The site on this acyl-CoA thioesterase from Alphaproteobacteria posed a problem of mixed chemistry: its helices placed glutamates and arginines among nonpolar side chains, beside largely hydrophobic strands. A nanobody (VHH) binding there had to accommodate both signs of charge as well as oily surface. All structures and outcomes described here were computed, and none was measured.

Target sequence: MSEAPVAQFWFAATALPEHIDELGHVNNKVYVAWAEEAGVRHWRAFATPAEQAQYVWVAARFEMDFLRETKLGETLRVETWLGELRGAHFDRHVRILGADGKERARAKTTWALLDAVKRRPARVPIELAERFARTVC

Starting nanobody: EVQLVESGGGLVQPGGSLRLSCAASGFTISSYEMSWVRQAPGKGLEWVSYIFPSYGTTNYADSVKGRFTISRDNSKNTLYLQMNSLRAEDTASYYCARGGFFVIGFDVWGQGTLVTVSS

Structure prediction before any mutation:
């Protein structure tokens, strides 16, 4: 009965001067960029060279909640995990935590798999689907 | 219409340096994740480095970390790879590739530029 899923991948980010808006806090666009980067980094760490050559993911939907402000110099942990496979689609979850462990932002994105060579939707391969299915039990 | 053109490859001695350029047209480079990817003769593709759009970070493969630097010049719409302390194993065709504004993977590739590191 865990309320919070375990991240399958994470990286550290730092709030730099170029991230700060006129209100003195991290611009909301930066959280979007960090959430997108989580997907890129996870795919690169996860996908075999053959899968990277054959497949590309395209976002169908992006949803983000901006929950708490982040100030210059703060260190953040960007965490991500995959949700349920639905045919050619996966949900990706992202949470962005401050050093205090509190969420700064939370995202859910829906990604469609395309065959990069044929440039059209592809079914998620059975081997890839089985890796994702291990999120149960 | 969308195009990436690499240049700056060539023959260099071990320990030497080269700077690769990738001129982009048909899109704004700062809006996309951009990567360098290489392919040594007879080998598969190896991702080298990326730079994430606008507010993102840079990252490098372990094999090049500390020796290579990715950068971009938004006013020239050009991506760069500064390669220092080159080694024989860096011999490869180097490609720049556009990642996705909401795309994971690469949807546009350049023609490649050959780097040969040989004494």
């Amino acid at each position: 009965m865990s309320e919070a899923p375990v991240a399958q991948f994470w990286f550290a980010a730092t709030a730099l001067p170029e991230h700060i808006d006129e209100l003195g806090h991290v611009n909301n666009k930066v959280y979007v960029a960090w959430a997108e980067e989580a997907g890129v980094r996870h795919w690169r760490a996860f996908a075999t060279p053959a899968e990277q050559a054959q497949y590309v993911w395209v976002a169908a939907r992006f949803e983000m909640d901006f929950l708490r402000e982040t100030k210059l110099g703060e260190t953040l942990r960007v965490e991500t995990w995959l949700g349920e496979l639905r045919g050619a689609h996966f949900d990706r979850h992202v949470r962005i935590l401050g050093a205090d462990g509190k969420e700064r932002a939370r995202a859910k994105t829906t990604w469609a798999l395309l065959d990069a060579v044929k440039r059209r939707p592809a079914r998620v391969p059975i081997e890839l689907a089985e890796r994702f299915a291990r999120t149960v039990c | 219409e969308v195009q990436l053109v690499e240049s700056g490859g060539g023959l260099v001695q071990p320990g030497g340096s080269l700077r690769l350029s990738c001129a982009a047209s048909g899109f704004t480079i700062s809006s996309y994740e951009m990567s360098w990817v290489r392919q040594a003769p007879g080998k598969g593709l190896e991702w080298v480095s990326y730079i994430f759009p606008s507010y993102g970070t840079t990252n490098y493969a372990d094999s090049v970390k500390g020796r290579f630097t990715i950068s971009r010049d938004n006013s020239k719409n050009t991506l760069y790879l500064q390669m220092n302390s080159l080694r024989a194993e860096d011999t490869a065709s180097y490609y720049c590739a556009r990642g996705g504004f909401f795309v994971i993977g690469f949807d546009v590739w350049g023609q490649g530029t050959l780097v040969t590191v040989s004494s």

Numbering is sequential along each chain, with no antibody scheme applied. Residues belong to the nanobody unless assigned to the target. Each design was compared with its parent, the best design up to that point.

For binding to the target, isoleucine in place of Val103 and leucine in place of Asp107, both in CDR3, were predicted to be beneficial. The starting nanobody could not be placed reliably on the target. Leu107 now lay against target Val56 and Arg119, with a backbone hydrogen bond to the latter, while Ile103 only grazed the site. Added nonpolar surface plausibly suited the strands, although neither change was tested alone. Both were kept.

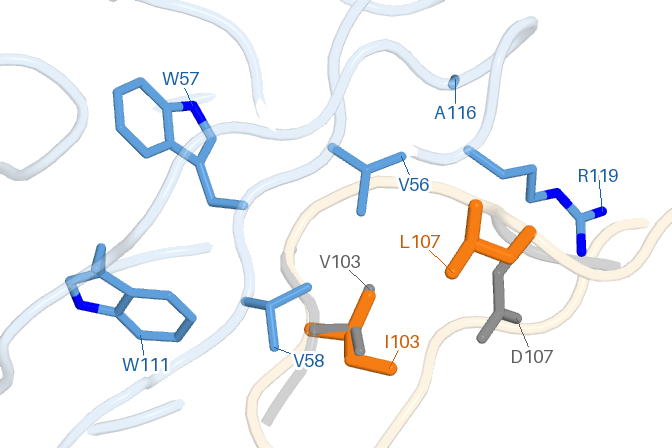
Isoleucine in place of Val103 and leucine in place of Asp107 near target Val56, Trp57 and Arg119, with old side chains gray, new ones orange and target residues blue. The close-ups each come from a single predicted structure, whose polar contacts are dashed; some don't hold up in repeat predictions, and the text doesn't count them.

The computed effect on binding of glutamate in place of Phe106, in CDR3, was unfavorable. The ring had rested on target Arg44, whereas glutamate formed a salt bridge with it, and Tyr50 gained contact with target Val40. The ion pair apparently did not repay the lost packing and the cost of desolvating a charge.

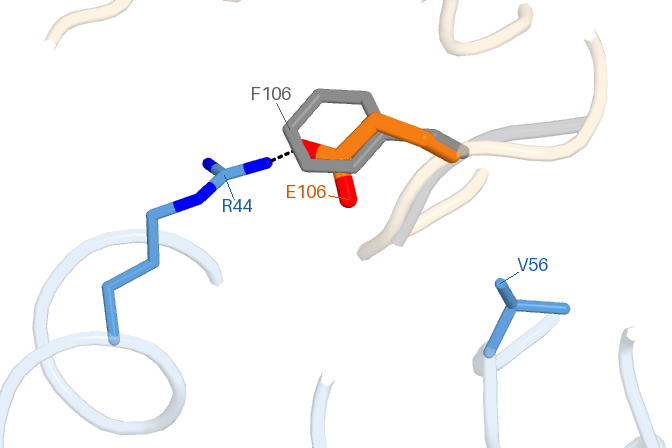
Glutamate in place of Phe106, with target Arg44 and Val56.

With serine in place of Thr57 in CDR2 and arginine in place of Phe101 in CDR3, the target was expected to be held more tightly. Thr57 had only brushed target Glu37 and Arg41, but serine hydrogen-bonded to that glutamate. Position 101 exchanged packing on target Val32 for a salt bridge with target Glu36. Either polar contact could have supplied the gain, and this design became the parent.

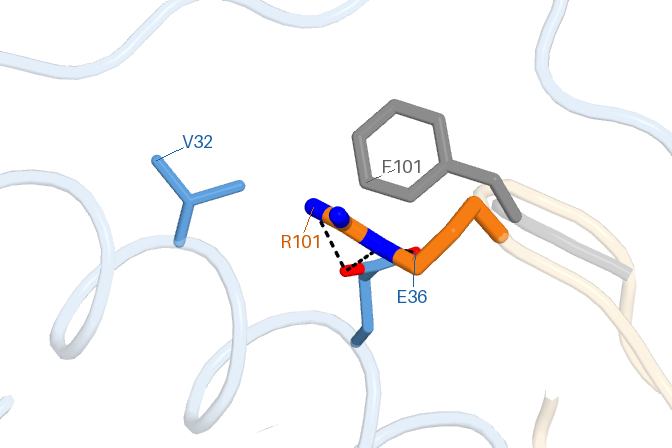
Arginine in place of Phe101, with target Val32 and Glu36.

Aspartate in place of Phe106 was predicted to harm binding. Like glutamate, it traded packing on target Arg44 for a salt bridge. Ser35 and Ser57 gained hydrogen bonds to target Arg44 and Arg41, respectively, but Leu107 lost contact with target Leu114 and Ala116. Together, the two acids suggested that this position preferred a ring to a negative charge.

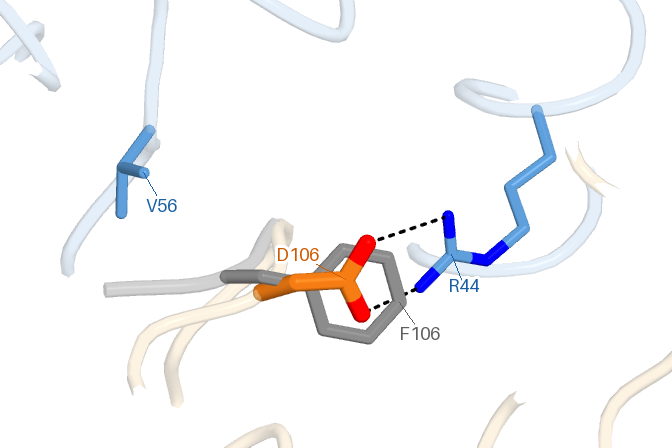
Aspartate in place of Phe106, with target Arg44 and Val56.

Arginine in place of Tyr50 and glutamate in place of Thr58, both in CDR2, had an unfavorable modelled effect on binding. Tyr50 had hydrogen-bonded to target Glu37 and Arg41 and leaned on the latter. Arginine instead approached target Arg44, probably causing repulsion, and that residue lost its contacts with Glu33 and Phe106. Glu58 found no lasting partner where threonine had skimmed target Arg41.

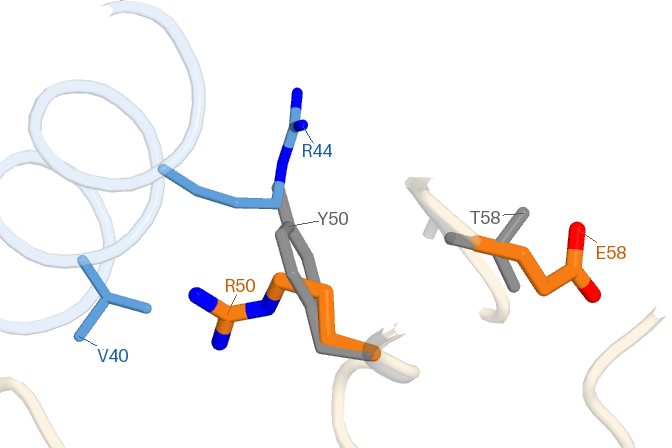
Arginine in place of Tyr50 and glutamate in place of Thr58, with target Val40 and Arg44 and the parent overlaid on the new pose.

With leucine in place of Ile104 in CDR3, the target was expected to be held about as tightly. Both isomers nestled among target Gly39, Val40, Trp43, Trp57 and Trp111 and formed a main-chain hydrogen bond with target Trp57. This hydrophobic pocket seemed indifferent to their branching. Although Phe102 gained contact with target Trp111, the parent was retained.

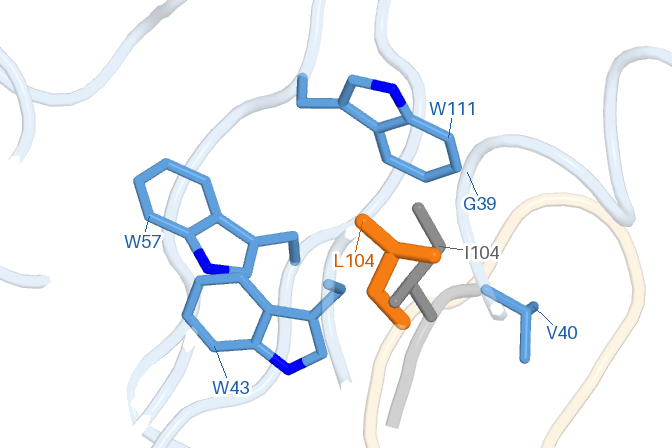
Leucine in place of Ile104, with target Trp43, Trp57 and Trp111.

For binding, glycine in place of Phe52 in CDR2 and tryptophan in place of Arg101 were predicted to be very harmful. Phe52 had covered target Glu36, Glu37 and Val40, and Arg101 had paired with target Glu36. No reliable complex emerged afterward, so the loss of the ring could not be separated from the exchange of charge for bulk.

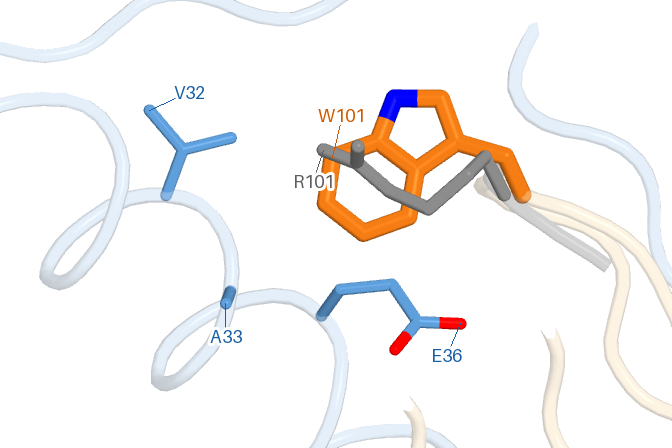
Tryptophan in place of Arg101, with target Val32, Ala33 and Glu36.

The computed effect of phenylalanine in place of Ser35, in CDR1, was strongly unfavorable. Serine had made only glancing contact with target Arg44, yet this change alone left the binding mode uncertain. A large ring may not have fitted at this position, which usually faces into the antibody fold.

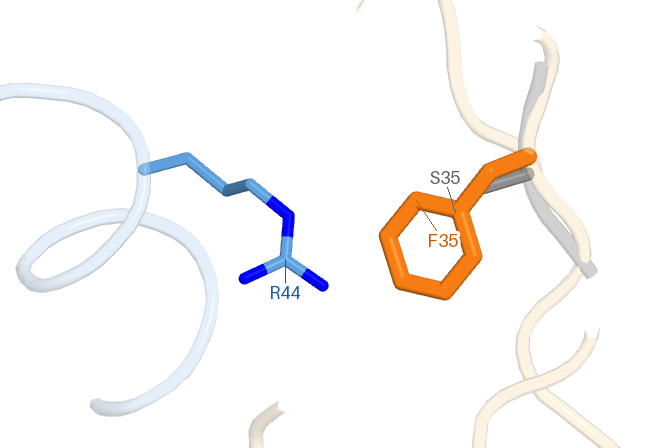
Phenylalanine in place of Ser35, with target Arg44.

With arginine in place of Glu33 and glycine in place of Ser35, both in CDR1, the predicted hold on the target was about the same. Position 33 switched its salt bridge from target Arg44 to target Glu36 and added packing on target Val40. Gly35 made no persistent contact, and Phe106 left target Arg44. Gains and losses may have cancelled, and neither change was kept.

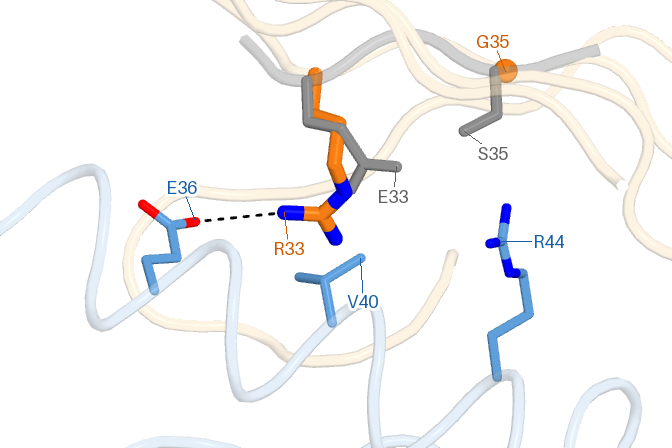
Arginine in place of Glu33 and glycine in place of Ser35, with target Glu36, Val40 and Arg44.

Aspartate in place of Tyr50, with serine in place of Gly100 in CDR3, was predicted to benefit binding. Position 50 gave up its hydrogen bonds to target Glu37 and Arg41 for a salt bridge with target Arg44, while Asn59 gained a hydrogen bond to target Arg41. Ser100 had no stable contact where glycine had grazed target Glu36. Charge complementarity at position 50 would also fit the earlier arginine result, although neither design isolated it. Both changes were carried forward.

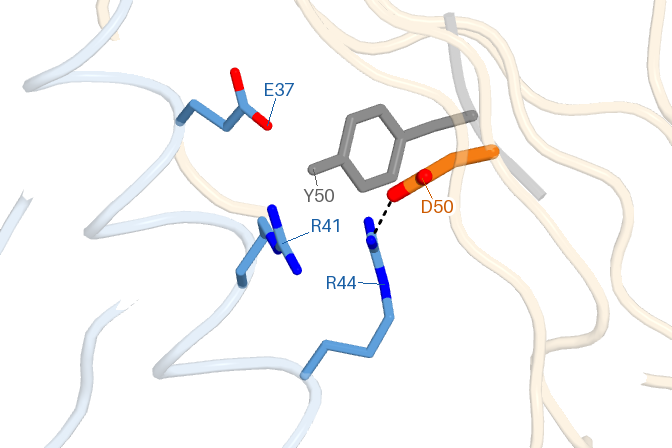
Aspartate in place of Tyr50, with target Glu37, Arg41 and Arg44.

The modelled effect of lysine in place of Phe52 and tyrosine in place of Phe102, the latter in CDR3, was unfavorable. Lysine replaced packing on target Glu37 and Val40 with a salt bridge to that glutamate. Tyr102 preserved the backbone hydrogen bonds to target Glu36 and Ala59 but lost packing on target Val32, Glu36 and Phe62. Contacts made by Glu33, Tyr55 and Asn59 also disappeared. Greater polarity seemed a poor substitute for nonpolar contact here.

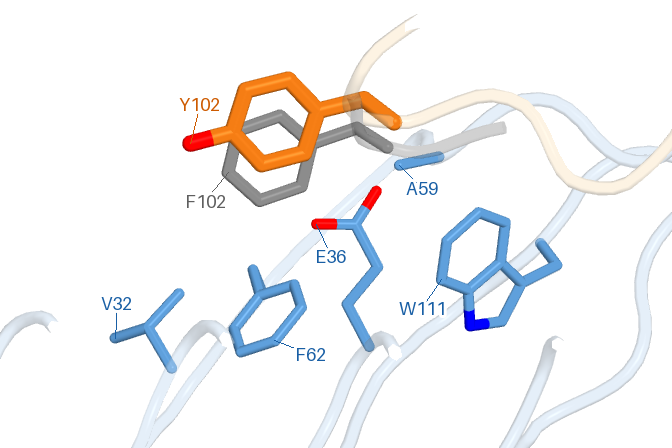
Tyrosine in place of Phe102, with target Val32, Glu36, Ala59 and Phe62.

With isoleucine in place of Phe102 and leucine in place of Gly105, both in CDR3, the target was expected to be held far more weakly. Phe102 had spanned target Val32, Glu36, Ala59 and Phe62, while Gly105 had scarcely reached target Val56. The new design had no dependable placement. Losing the ring or the conformational freedom of glycine could have been responsible.

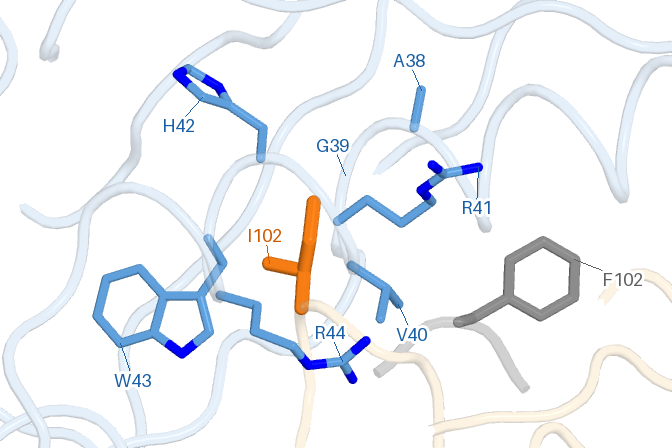
Isoleucine in place of Phe102, overlaid on the parent's pose, with target residues Ala38 through Arg44.

For binding, aspartate in place of Ser57 and phenylalanine in place of Asn59, both in CDR2, were predicted to be severely harmful. The original hydrogen bonds to target Glu37 and Arg41 were lost. Asp57 packed and formed a salt bridge with target Arg41, but Phe59 found no steady partner. An acid near target Glu37, or a ring unable to replace asparagine's hydrogen bond, may have outweighed the new ion pair.

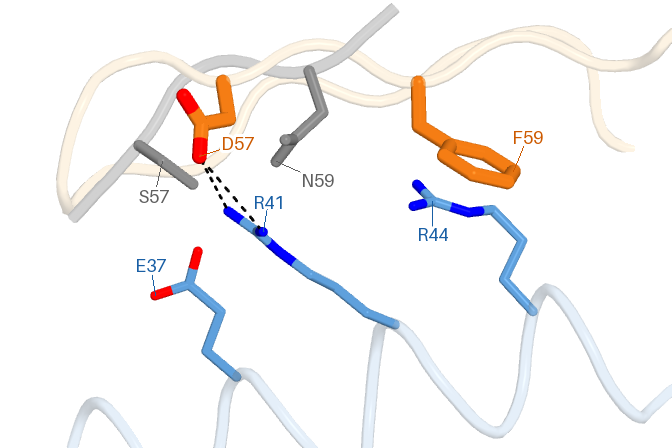
Aspartate in place of Ser57 and phenylalanine in place of Asn59, with target Glu37, Arg41 and Arg44.

The computed effect of glutamine in place of Glu33 was favorable. A salt bridge with target Arg44 gave way to faint contact with target Val40, while Tyr55 gained packing and a hydrogen bond with target Lys29. Because Asp50 already paired with target Arg44, a second acid may have been costly to bury, although the local contacts alone did not explain the gain. Gln33 was kept.

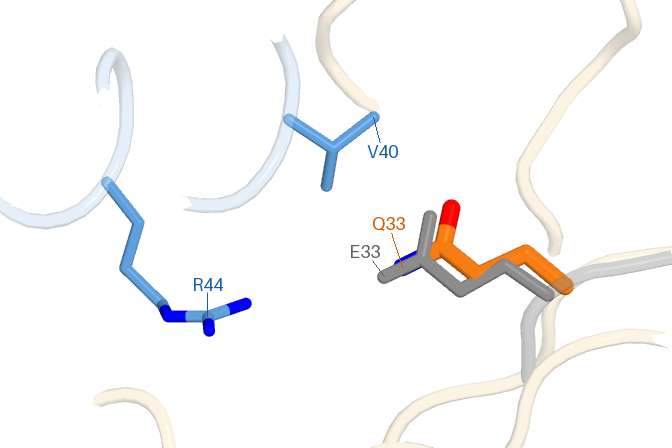
Glutamine in place of Glu33, with target Val40 and Arg44.

With phenylalanine in place of Arg101 and tyrosine in place of Phe106, the target was expected to be held more tightly. The restored Phe101 surrendered the salt bridge with target Glu36 but lay across target Val32, Glu36 and Phe62. Position 106 remained only marginally in contact with target Val56. Tyr55 left target Lys29, and Phe102 left target Val32. Broader packing at position 101 may have helped, but a contribution from tyrosine could not be excluded. This design became the parent.

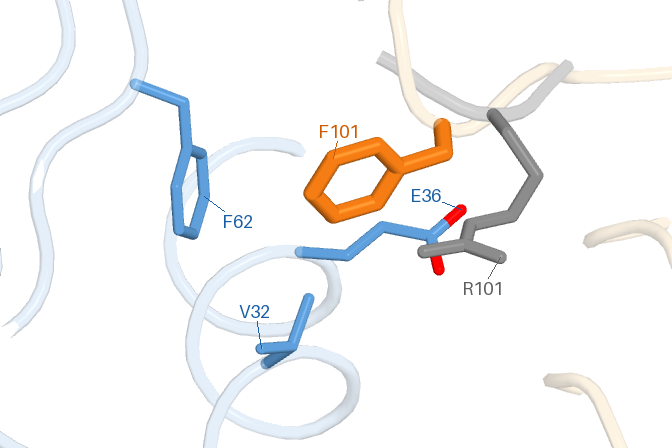
Phenylalanine in place of Arg101, with target Val32, Glu36 and Phe62.

Asparagine in place of Ser100 and isoleucine in place of Phe102 were predicted to be inconsequential for binding. Position 100 still just brushed target Glu36, and Ile102 maintained the packing and main-chain hydrogen bond with target Ala59. This tolerance pointed to Leu105 as the earlier liability, although the parent had since changed and Phe101 might have made the neighboring ring dispensable. Neither change was adopted.

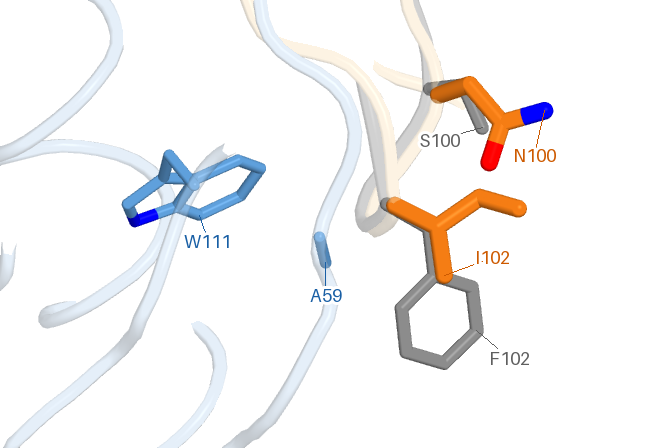
Isoleucine in place of Phe102 and asparagine in place of Ser100, with target Ala59 and Trp111.

The modelled effect of isoleucine in place of Phe52 and tryptophan in place of Ile104 was strongly unfavorable. Position 52 lost its hold on target Glu37 and Val40, and Ser57 lost its hydrogen bond to target Glu37. Trp104 kept the pocket contacts and main-chain bond while adding packing on target Val40, Trp57 and Arg92. Its bulk may have shifted the interface, or removing Phe52 may have loosened CDR2.

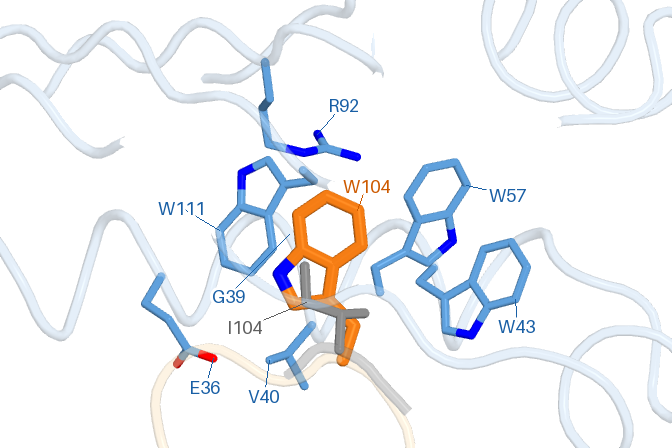
Tryptophan in place of Ile104, with target Trp43, Trp57, Arg92 and Trp111.

With lysine in place of Tyr55 in CDR2, the target was expected to be held about equally tightly. Tyrosine had rested on target His19, Val30 and Ala33, with a backbone hydrogen bond to the histidine, whereas lysine lay against target Glu18. Phe102 gained contacts as Phe101 lost some, suggesting a compensating adjustment. The parent was retained.

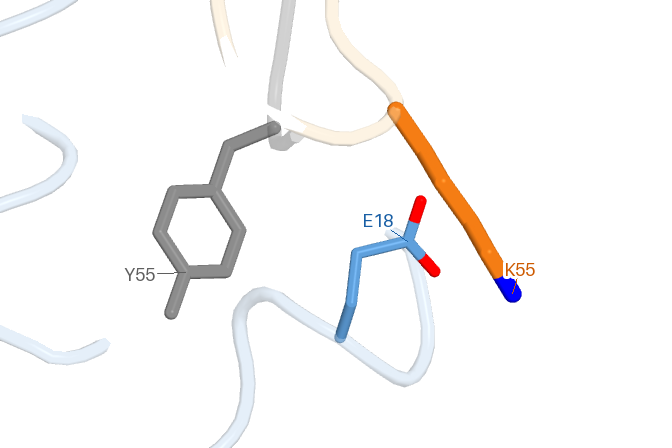
Lysine in place of Tyr55, with target Glu18 and the parent overlaid on the new pose.

The best design overall carried Gln33, Asp50, Ser57, Ser100, Ile103, Tyr106 and Leu107, with the original Phe101 restored. Its interface was modelled with confidence, and its predicted binding was far better than that of the starting nanobody.

Final nanobody: EVQLVESGGGLVQPGGSLRLSCAASGFTISSYQMSWVRQAPGKGLEWVSDIFPSYGSTNYADSVKGRFTISRDNSKNTLYLQMNSLRAEDTASYYCARGSFFIIGYLVWGQGTLVTVSS

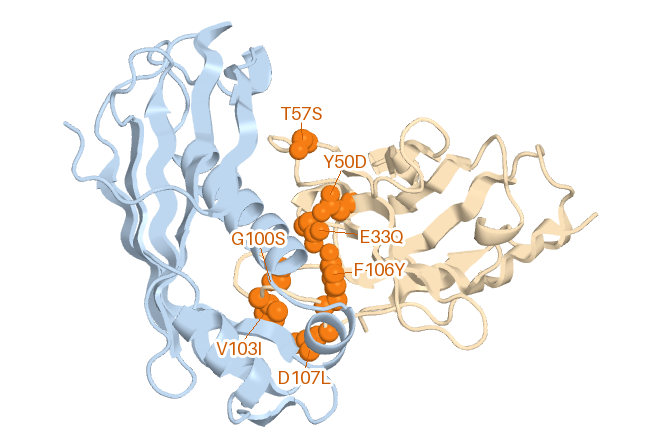
The whole final complex, with the target pale blue, the nanobody pale orange and side chains that differ from the start as orange spheres.

Overall, the predictions favored a hydrophobic CDR3 whose backbone at positions 102 and 104 paired with target Ala59 and Trp57. The preferred loop placed phenylalanine at 101 over target Val32 and Phe62, isoleucine or leucine at 104 against target Trp43 and Trp111, and aliphatic residues at 103 and 107 beside target Val56. Along the charged helix, they favored aspartate at 50 facing target Arg44, on which framework Trp47 also rested, and small neutral hydrogen-bonding residues at 57 and 59 facing target Glu37 and Arg41. Phenylalanine at 52 covered target Glu37 and Val40, and every design replacing it fared worse, though always with a second change. Once Asp50 was present, glutamine was preferred to glutamate at 33.

The predictions disfavored acids at 106 and a bulky ring at 35 and, less certainly because the changes were paired, arginine at 50, tryptophan at 104 and leucine at 105. A new salt bridge was by itself a poor guide to predicted binding, since several designs gained one and still fell behind their parent.